# Side-chain changes in a nanobody against a TIGR00725 family protein

The target was a TIGR00725 family protein from Bacteroidota: MNASRVQATVIGDSDAEPEALTAAEAVGAILARLGVTVVTGGRGGIMEAASKGAAEAGGLTVGVLPFEDSSKANSWCKVVIPTGLGHARNYVNILCGDFIIVIGGGAGTLSEMCFAWIQNKPIFALKAFGGYAQEFAGKQLDSLRPDVVISCENLRELEKKIGDWLHLDNILN

Starting nanobody, numbered sequentially along the chain: QLQLVESGGGLVQAGGSMRLSCAASRNIRNNVVGWHRQAPGKQRELVAKIFRGGIDYADSVKGRFTISRDNTKNTVYLQMNSLKVEDTAVYYCAAVGYNSMKLYWGQGTQVTVSS

Modelled complex:
Amino acid sequence: MNASRVQATVIGDSDAEPEALTAAEAVGAILARLGVTVVTGGRGGIMEAASKGAAEAGGLTVGVLPFEDSSKANSWCKVVIPTGLGHARNYVNILCGDFIIVIGGGAGTLSEMCFAWIQNKPIFALKAFGGYAQEFAGKQLDSLRPDVVISCENLRELEKKIGDWLHLDNILN
Amino acid sequence: QLQLVESGGGLVQAGGSMRLSCAASRNIRNNVVGWHRQAPGKQRELVAKIFRGGIDYADSVKGRFTISRDNTKNTVYLQMNSLKVEDTAVYYCAAVGYNSMKLYWGQGTQVTVSS
């Protein structure tokens, strides 16, 4: 299995501090260089920064919008899906990802983390930028799943752990 | 903890078919899952693996064996057709955990192909 058939959903707030936006942009670029399609909610903040980083590094970007109007996507989404689902779009956004990267985040982001948890998806939390990413890094969201939200201290560790996951099937060789 | 239990093995004549099942103790939708086999006196070898739409087979079974997954039952299957005596082995289900990258094994099920 090659990385070009893998997609990641990047989640975080539509408004974020400059350091978190810089990190999100770097995350997008990392994913693009690894051949991973970047999926976001298509709006601003973390979503826009991750899309920008991915697009500038030559990656494919998908925006899954809560609106019926595709023109409301940030300019870095190459594929725009105007779901018209409002908050329910968050579930579609998560279903798109083979794994999830979370940066900061409030209640909307937490809802997406919960959907990812229920769907038994790997969740990589970039810890340094607060929010629910920091709160749940290294922890279970509940006892129904024995593993944890994968804690990443920095971009180097995040890239290493994603790379390890991308080659997971090699462990069977 | 992930537990894997194989079933469906037994005695079969050459040219016959058999389906192995691997039941997981929890959701394995996003795990790498595979079948290995170990014939007497041989090293364990990968037979087939499945991960998120990607499937890979050993050359010796390609076209005869099919791996599939039923996520509603947390089960992976190995359909074995046109069986040969050299397919005789203990067949093991394996899965890889995403967090730890830990490899989990079942206890194995014997497949014996008689001529």

All structures, and all gains, losses and neutral effects, were computed rather than measured.

## 1. p.Val96Met

In the starting binder, Val96 of CDR3 rested against target Leu168, Ile171 and Leu172. When methionine replaced it, predicted binding fell sharply. The variant could not be placed reliably on the target, perhaps because the longer side chain did not fit this hydrophobic patch. Valine was kept.

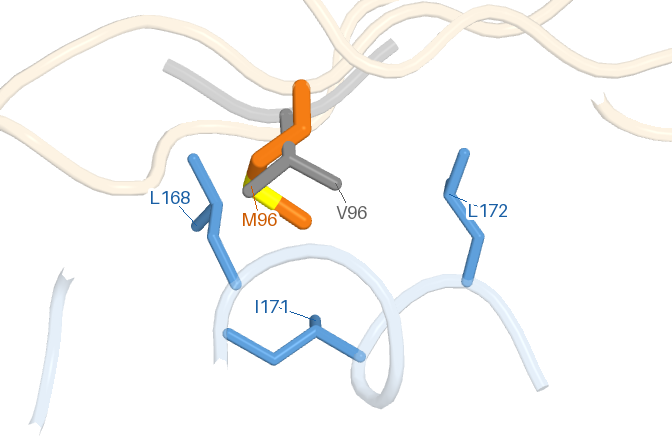
Binder p.Val96Met, with the old side chain in gray, the new one in orange, and target Leu168, Ile171 and Leu172 in blue. Here and below, any dashes link polar atoms that lie close in one sampled model; only those that persist from model to model count as bonds in the text.

## 2. p.Gly54Phe

Gly54 in CDR2 had no consistent partner on the target. The phenylalanine substitution was essentially neutral for predicted affinity. The ring reached target Met1, Arg5 and Val6, but packing against a possibly mobile chain end may have been worth little. The change was not retained.

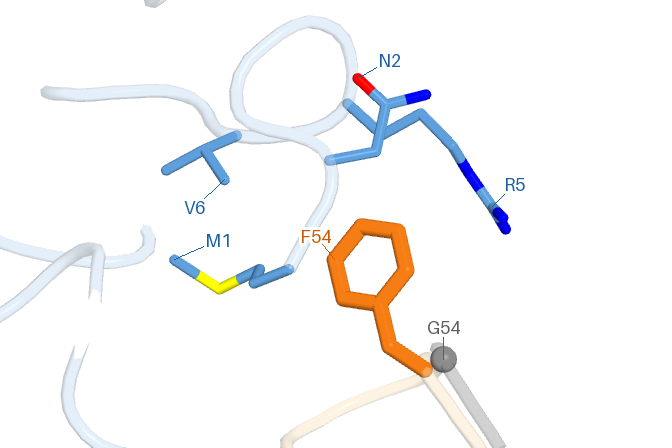
Binder p.Gly54Phe with target Met1, Asn2, Arg5 and Val6.

## 3. p.Asn99Gln

Asn99 in CDR3 touched target Asp147 and Ile150 and hydrogen-bonded to the Val148 backbone. For glutamine, the computed effect on binding was an increase, and this variant became the current lead. Gln99 kept those interactions and added packing against Val148, while binder Tyr98 gained contact with target Asp147 and Trp165. The extra methylene probably seated CDR3 better, outweighing lost hydrogen bonds to target Gln119 and the Asn120 backbone.

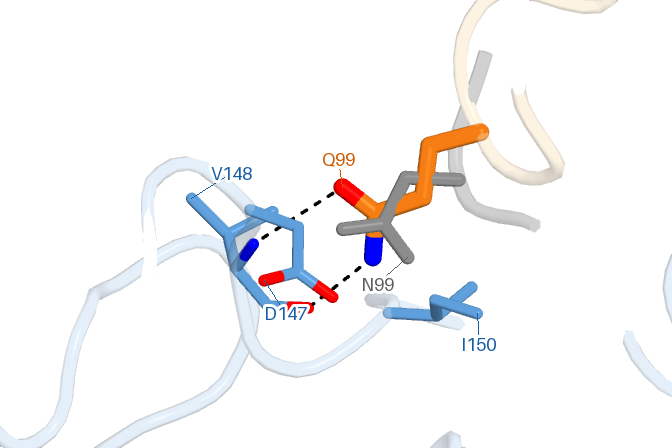
Binder p.Asn99Gln with target Asp147, Val148 and Ile150.

## 4. p.Val32Trp

Val32 in CDR1 lay against target Leu168, Asp169 and Leu172. The predicted outcome of introducing tryptophan was a large loss of binding. No dependable bound arrangement emerged, suggesting that the indole was too bulky for the space valine occupied. The current lead stood.

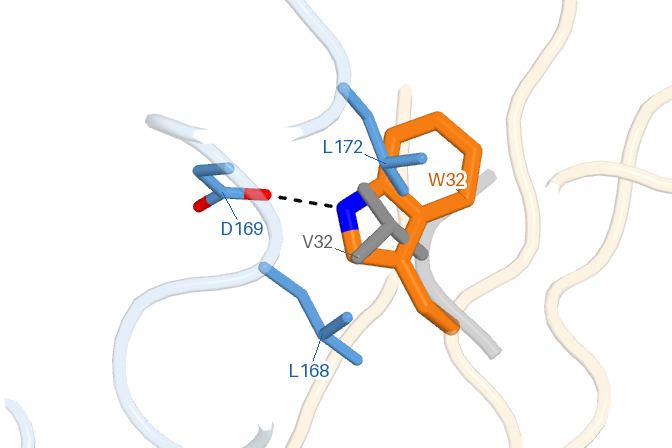
Binder p.Val32Trp with target Leu168, Asp169 and Leu172.

## 5. p.Gly34Ile

Gly34 in CDR1 only grazed target Leu172. With isoleucine included, the binder was predicted to fall far short of the current lead. Its position on the target became uncertain, plausibly because a branched side chain took up room that Leu172 needed. Glycine stayed.

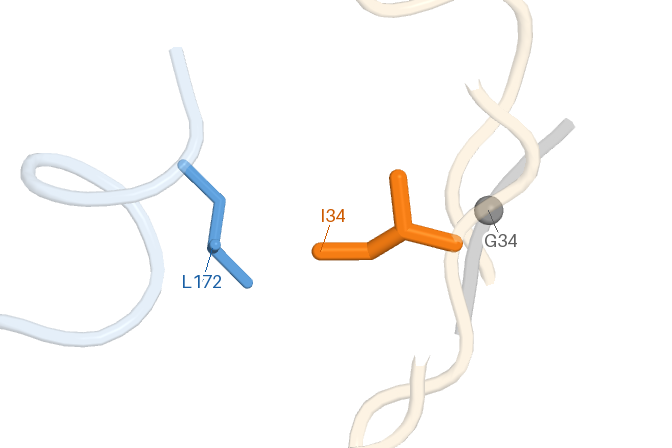
Binder p.Gly34Ile with target Leu172.

## 6. p.Phe51Asn

Phe51 in CDR2 covered the helical target residues Trp165, Leu168 and Asp169. When it became asparagine, predicted binding went down, and the change was dropped. Asn51 made only glancing contact with Asp169, and binder Lys49 lost its hydrogen bond to that residue's backbone. A small polar amide apparently could not replace the ring's broad nonpolar surface.

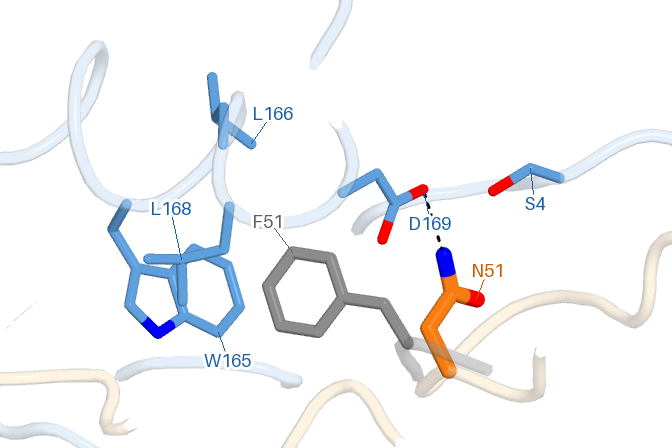
Binder p.Phe51Asn with target Ser4, Trp165, Leu166, Leu168 and Asp169.

## 7. p.Val32Ile

This change added one carbon to binder Val32, which contacted target Leu168, Asp169 and Leu172. The substitution reduced predicted affinity and was set aside. Ile32 kept the same partners, but binder Phe51 lost its packing against target Trp165 and Leu168. Even a little extra bulk seemed to push the nearby ring off the helix, a cost that new CDR1 contacts with target Gln119 and Asn120 did not offset.

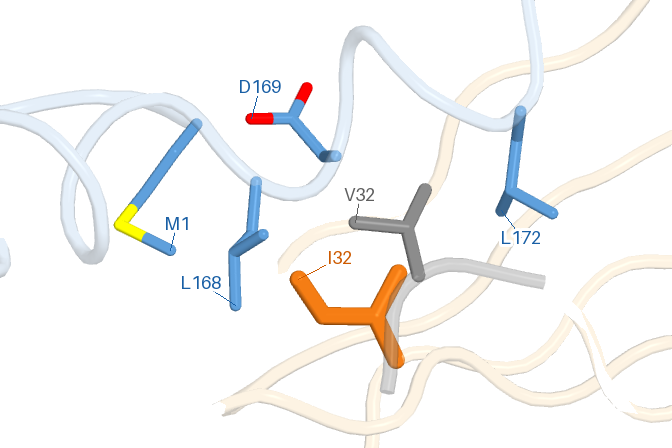
Binder p.Val32Ile with target Met1, Leu168, Asp169 and Leu172.

## 8. p.Gly54Lys

Binder Gly54 still lacked a steady contact with the target. For lysine, the computed effect was stronger binding, and the variant became the current lead, carrying p.Gly54Lys/p.Asn99Gln. Lys54 formed a salt bridge with target Asp169. Since phenylalanine had been neutral here, the benefit probably came from complementary charge and not simply from added size.

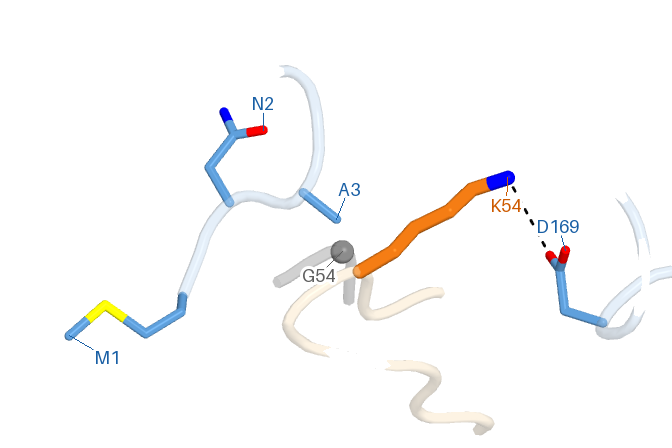
Binder p.Gly54Lys with target Met1, Asn2, Ala3 and Asp169.

## 9. p.Gly53Trp

Gly53 in CDR2 lightly brushed target Asn2. The predicted outcome of placing tryptophan there was no real change in binding, so glycine remained. Trp53 leaned on target Asn2 and Val6 and hydrogen-bonded to the Asn2 backbone. As with phenylalanine at position 54, contact with the target's N-terminus appeared to contribute little.

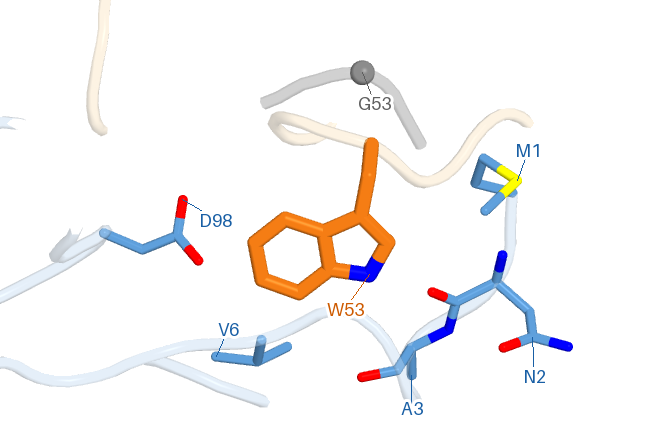
Binder p.Gly53Trp with target Met1, Asn2, Ala3, Val6 and Asp98.

## 10. p.Asn30Tyr

Asn30 in CDR1 touched target Pro122 and hydrogen-bonded to the Asn120 backbone. With tyrosine in place, the binder was expected to track the current lead closely. Tyr30 spread across target Asp98, Asn120, Lys121 and Pro122, and hydrogen-bonded to Lys121 instead. The wider packing may only have compensated for the original bond, and the change was not adopted.

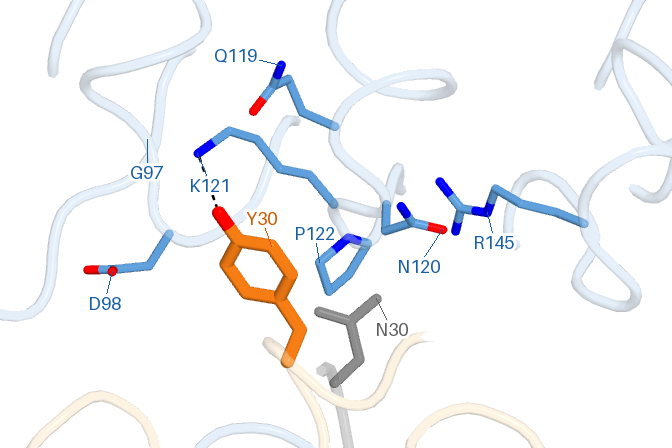
Binder p.Asn30Tyr with target residues including Asp98, Asn120, Lys121 and Pro122.

## 11. p.Arg29Tyr

Arg29 in CDR1 made marginal contact with target Gln119 and Asn120. When tyrosine took its place, predicted binding stayed about level, and the current lead was unchanged. The ring settled against Asn120, but this polar patch probably offered little hydrophobic surface to bury.

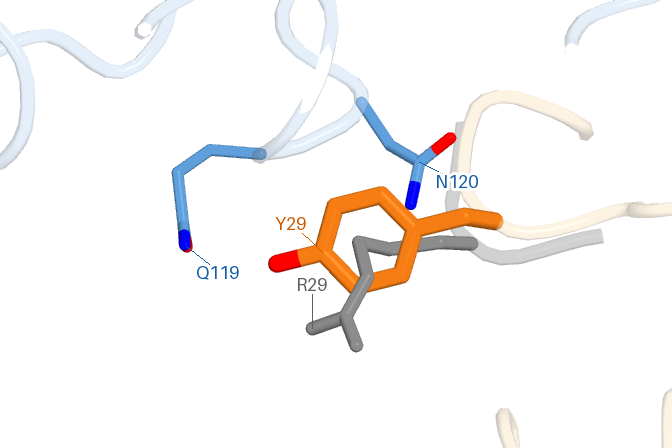
Binder p.Arg29Tyr with target Gln119 and Asn120.

## 12. p.Gly34Leu

Binder Gly34 sat just within reach of target Leu172. The leucine substitution greatly reduced predicted affinity and was discarded. Leu34 packed against Leu172, but the binder's framework residue His36 lost its packing and hydrogen bond there, and binder Lys49 lost its salt bridge to target Asp169. Together with the isoleucine result, this suggested that a bulky side chain at 34 crowded out better interactions.

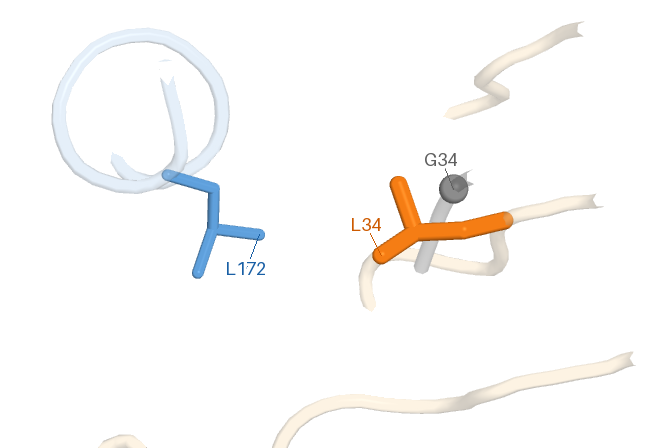
Binder p.Gly34Leu with target Leu172.

## 13. p.Tyr98Leu

Tyr98 in CDR3 contacted target Pro122, Asp147, Ile150 and Trp165, with hydrogen bonds to Arg145 and Asp147. For leucine, the computed change in binding was negligible, and tyrosine was kept. Leu98 touched only target Asn120 and Asp147. New hydrogen bonds, from binder Arg26 to target Leu144 and from binder Asn27 and Asn31 to target Asn120, may have made up the difference.

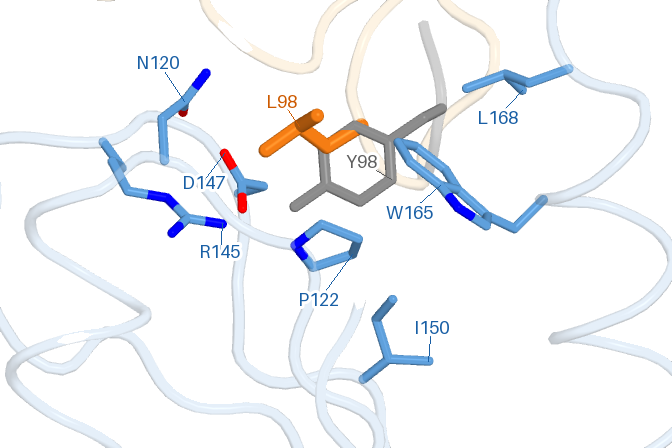
Binder p.Tyr98Leu with target residues including Asn120, Pro122, Arg145, Asp147, Ile150 and Trp165.

## 14. p.Phe51Ser

The ring of binder Phe51 lay over target Trp165, Leu168 and Asp169. The predicted outcome of shrinking it to serine was a severe loss of binding, so phenylalanine stayed. Ser51 held only the Asp169 contact, and binder Arg52 and Lys54 lost their respective salt bridges to target Asp98 and Asp169. As the asparagine variant had also suggested, the ring probably both buried nonpolar surface and positioned its CDR2 neighbors.

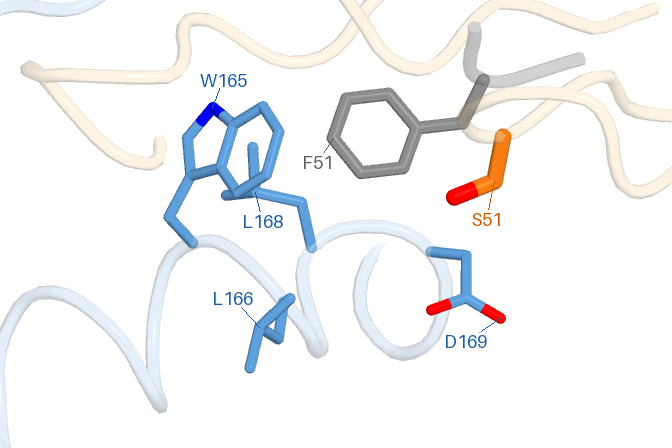
Binder p.Phe51Ser with target Trp165, Leu166, Leu168 and Asp169.

## 15. p.Asn31Asp

Asn31 in CDR1 made no lasting contact with the target. With aspartate there, the binder was predicted to outbind the current lead by a wide margin, and the change was kept. Asp31 itself scarcely reached target Leu168. Binder Asn30 gained a backbone hydrogen bond to target Trp165, and binder Arg29 packed against target Lys121 despite their like charges. Binder His36 and Lys49 lost some polar interactions, including the Lys49 salt bridge to target Asp169. CDR1 may have shifted favorably, but the contacts did not explain so large a gain.

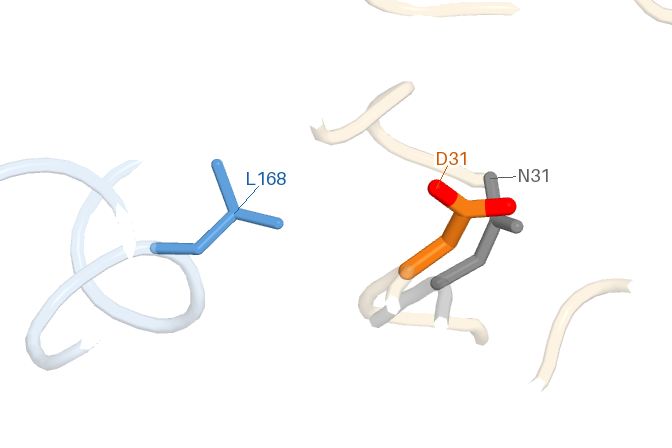
Binder p.Asn31Asp with target Leu168.

## What the predictions favored

The best design overall, p.Asn31Asp/p.Gly54Lys/p.Asn99Gln, had a confidently modelled interface and was predicted to bind far better than the starting nanobody.

Its sequence was: QLQLVESGGGLVQAGGSMRLSCAASRNIRNDVVGWHRQAPGKQRELVAKIFRGKIDYADSVKGRFTISRDNTKNTVYLQMNSLKVEDTAVYYCAAVGYQSMKLYWGQGTQVTVSS

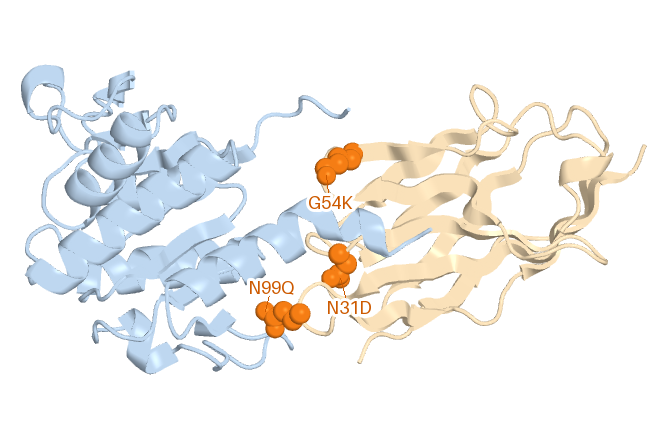
The final complex, with the target in pale blue, the binder in pale orange and the side chains that differ from the start as orange spheres.

The predictions favored a close fit around target Trp165, Leu168, Asp169, Ile171 and Leu172. On the binder, that meant compact valines at 32 and 96, glycine at 34 and an aromatic ring at 51. Around this core, they favored a positive lysine at 54 facing target Asp169, the longer amide of glutamine at 99 beside target Val148 and, for less clear reasons, aspartate at 31.

New aromatic residues at binder positions 29, 30, 53 and 54 added contacts without improving predicted binding, and position 98 accepted leucine about as well as tyrosine. The changes to avoid were extra bulk at 32 or 34, a longer side chain at 96, and a small polar residue at 51.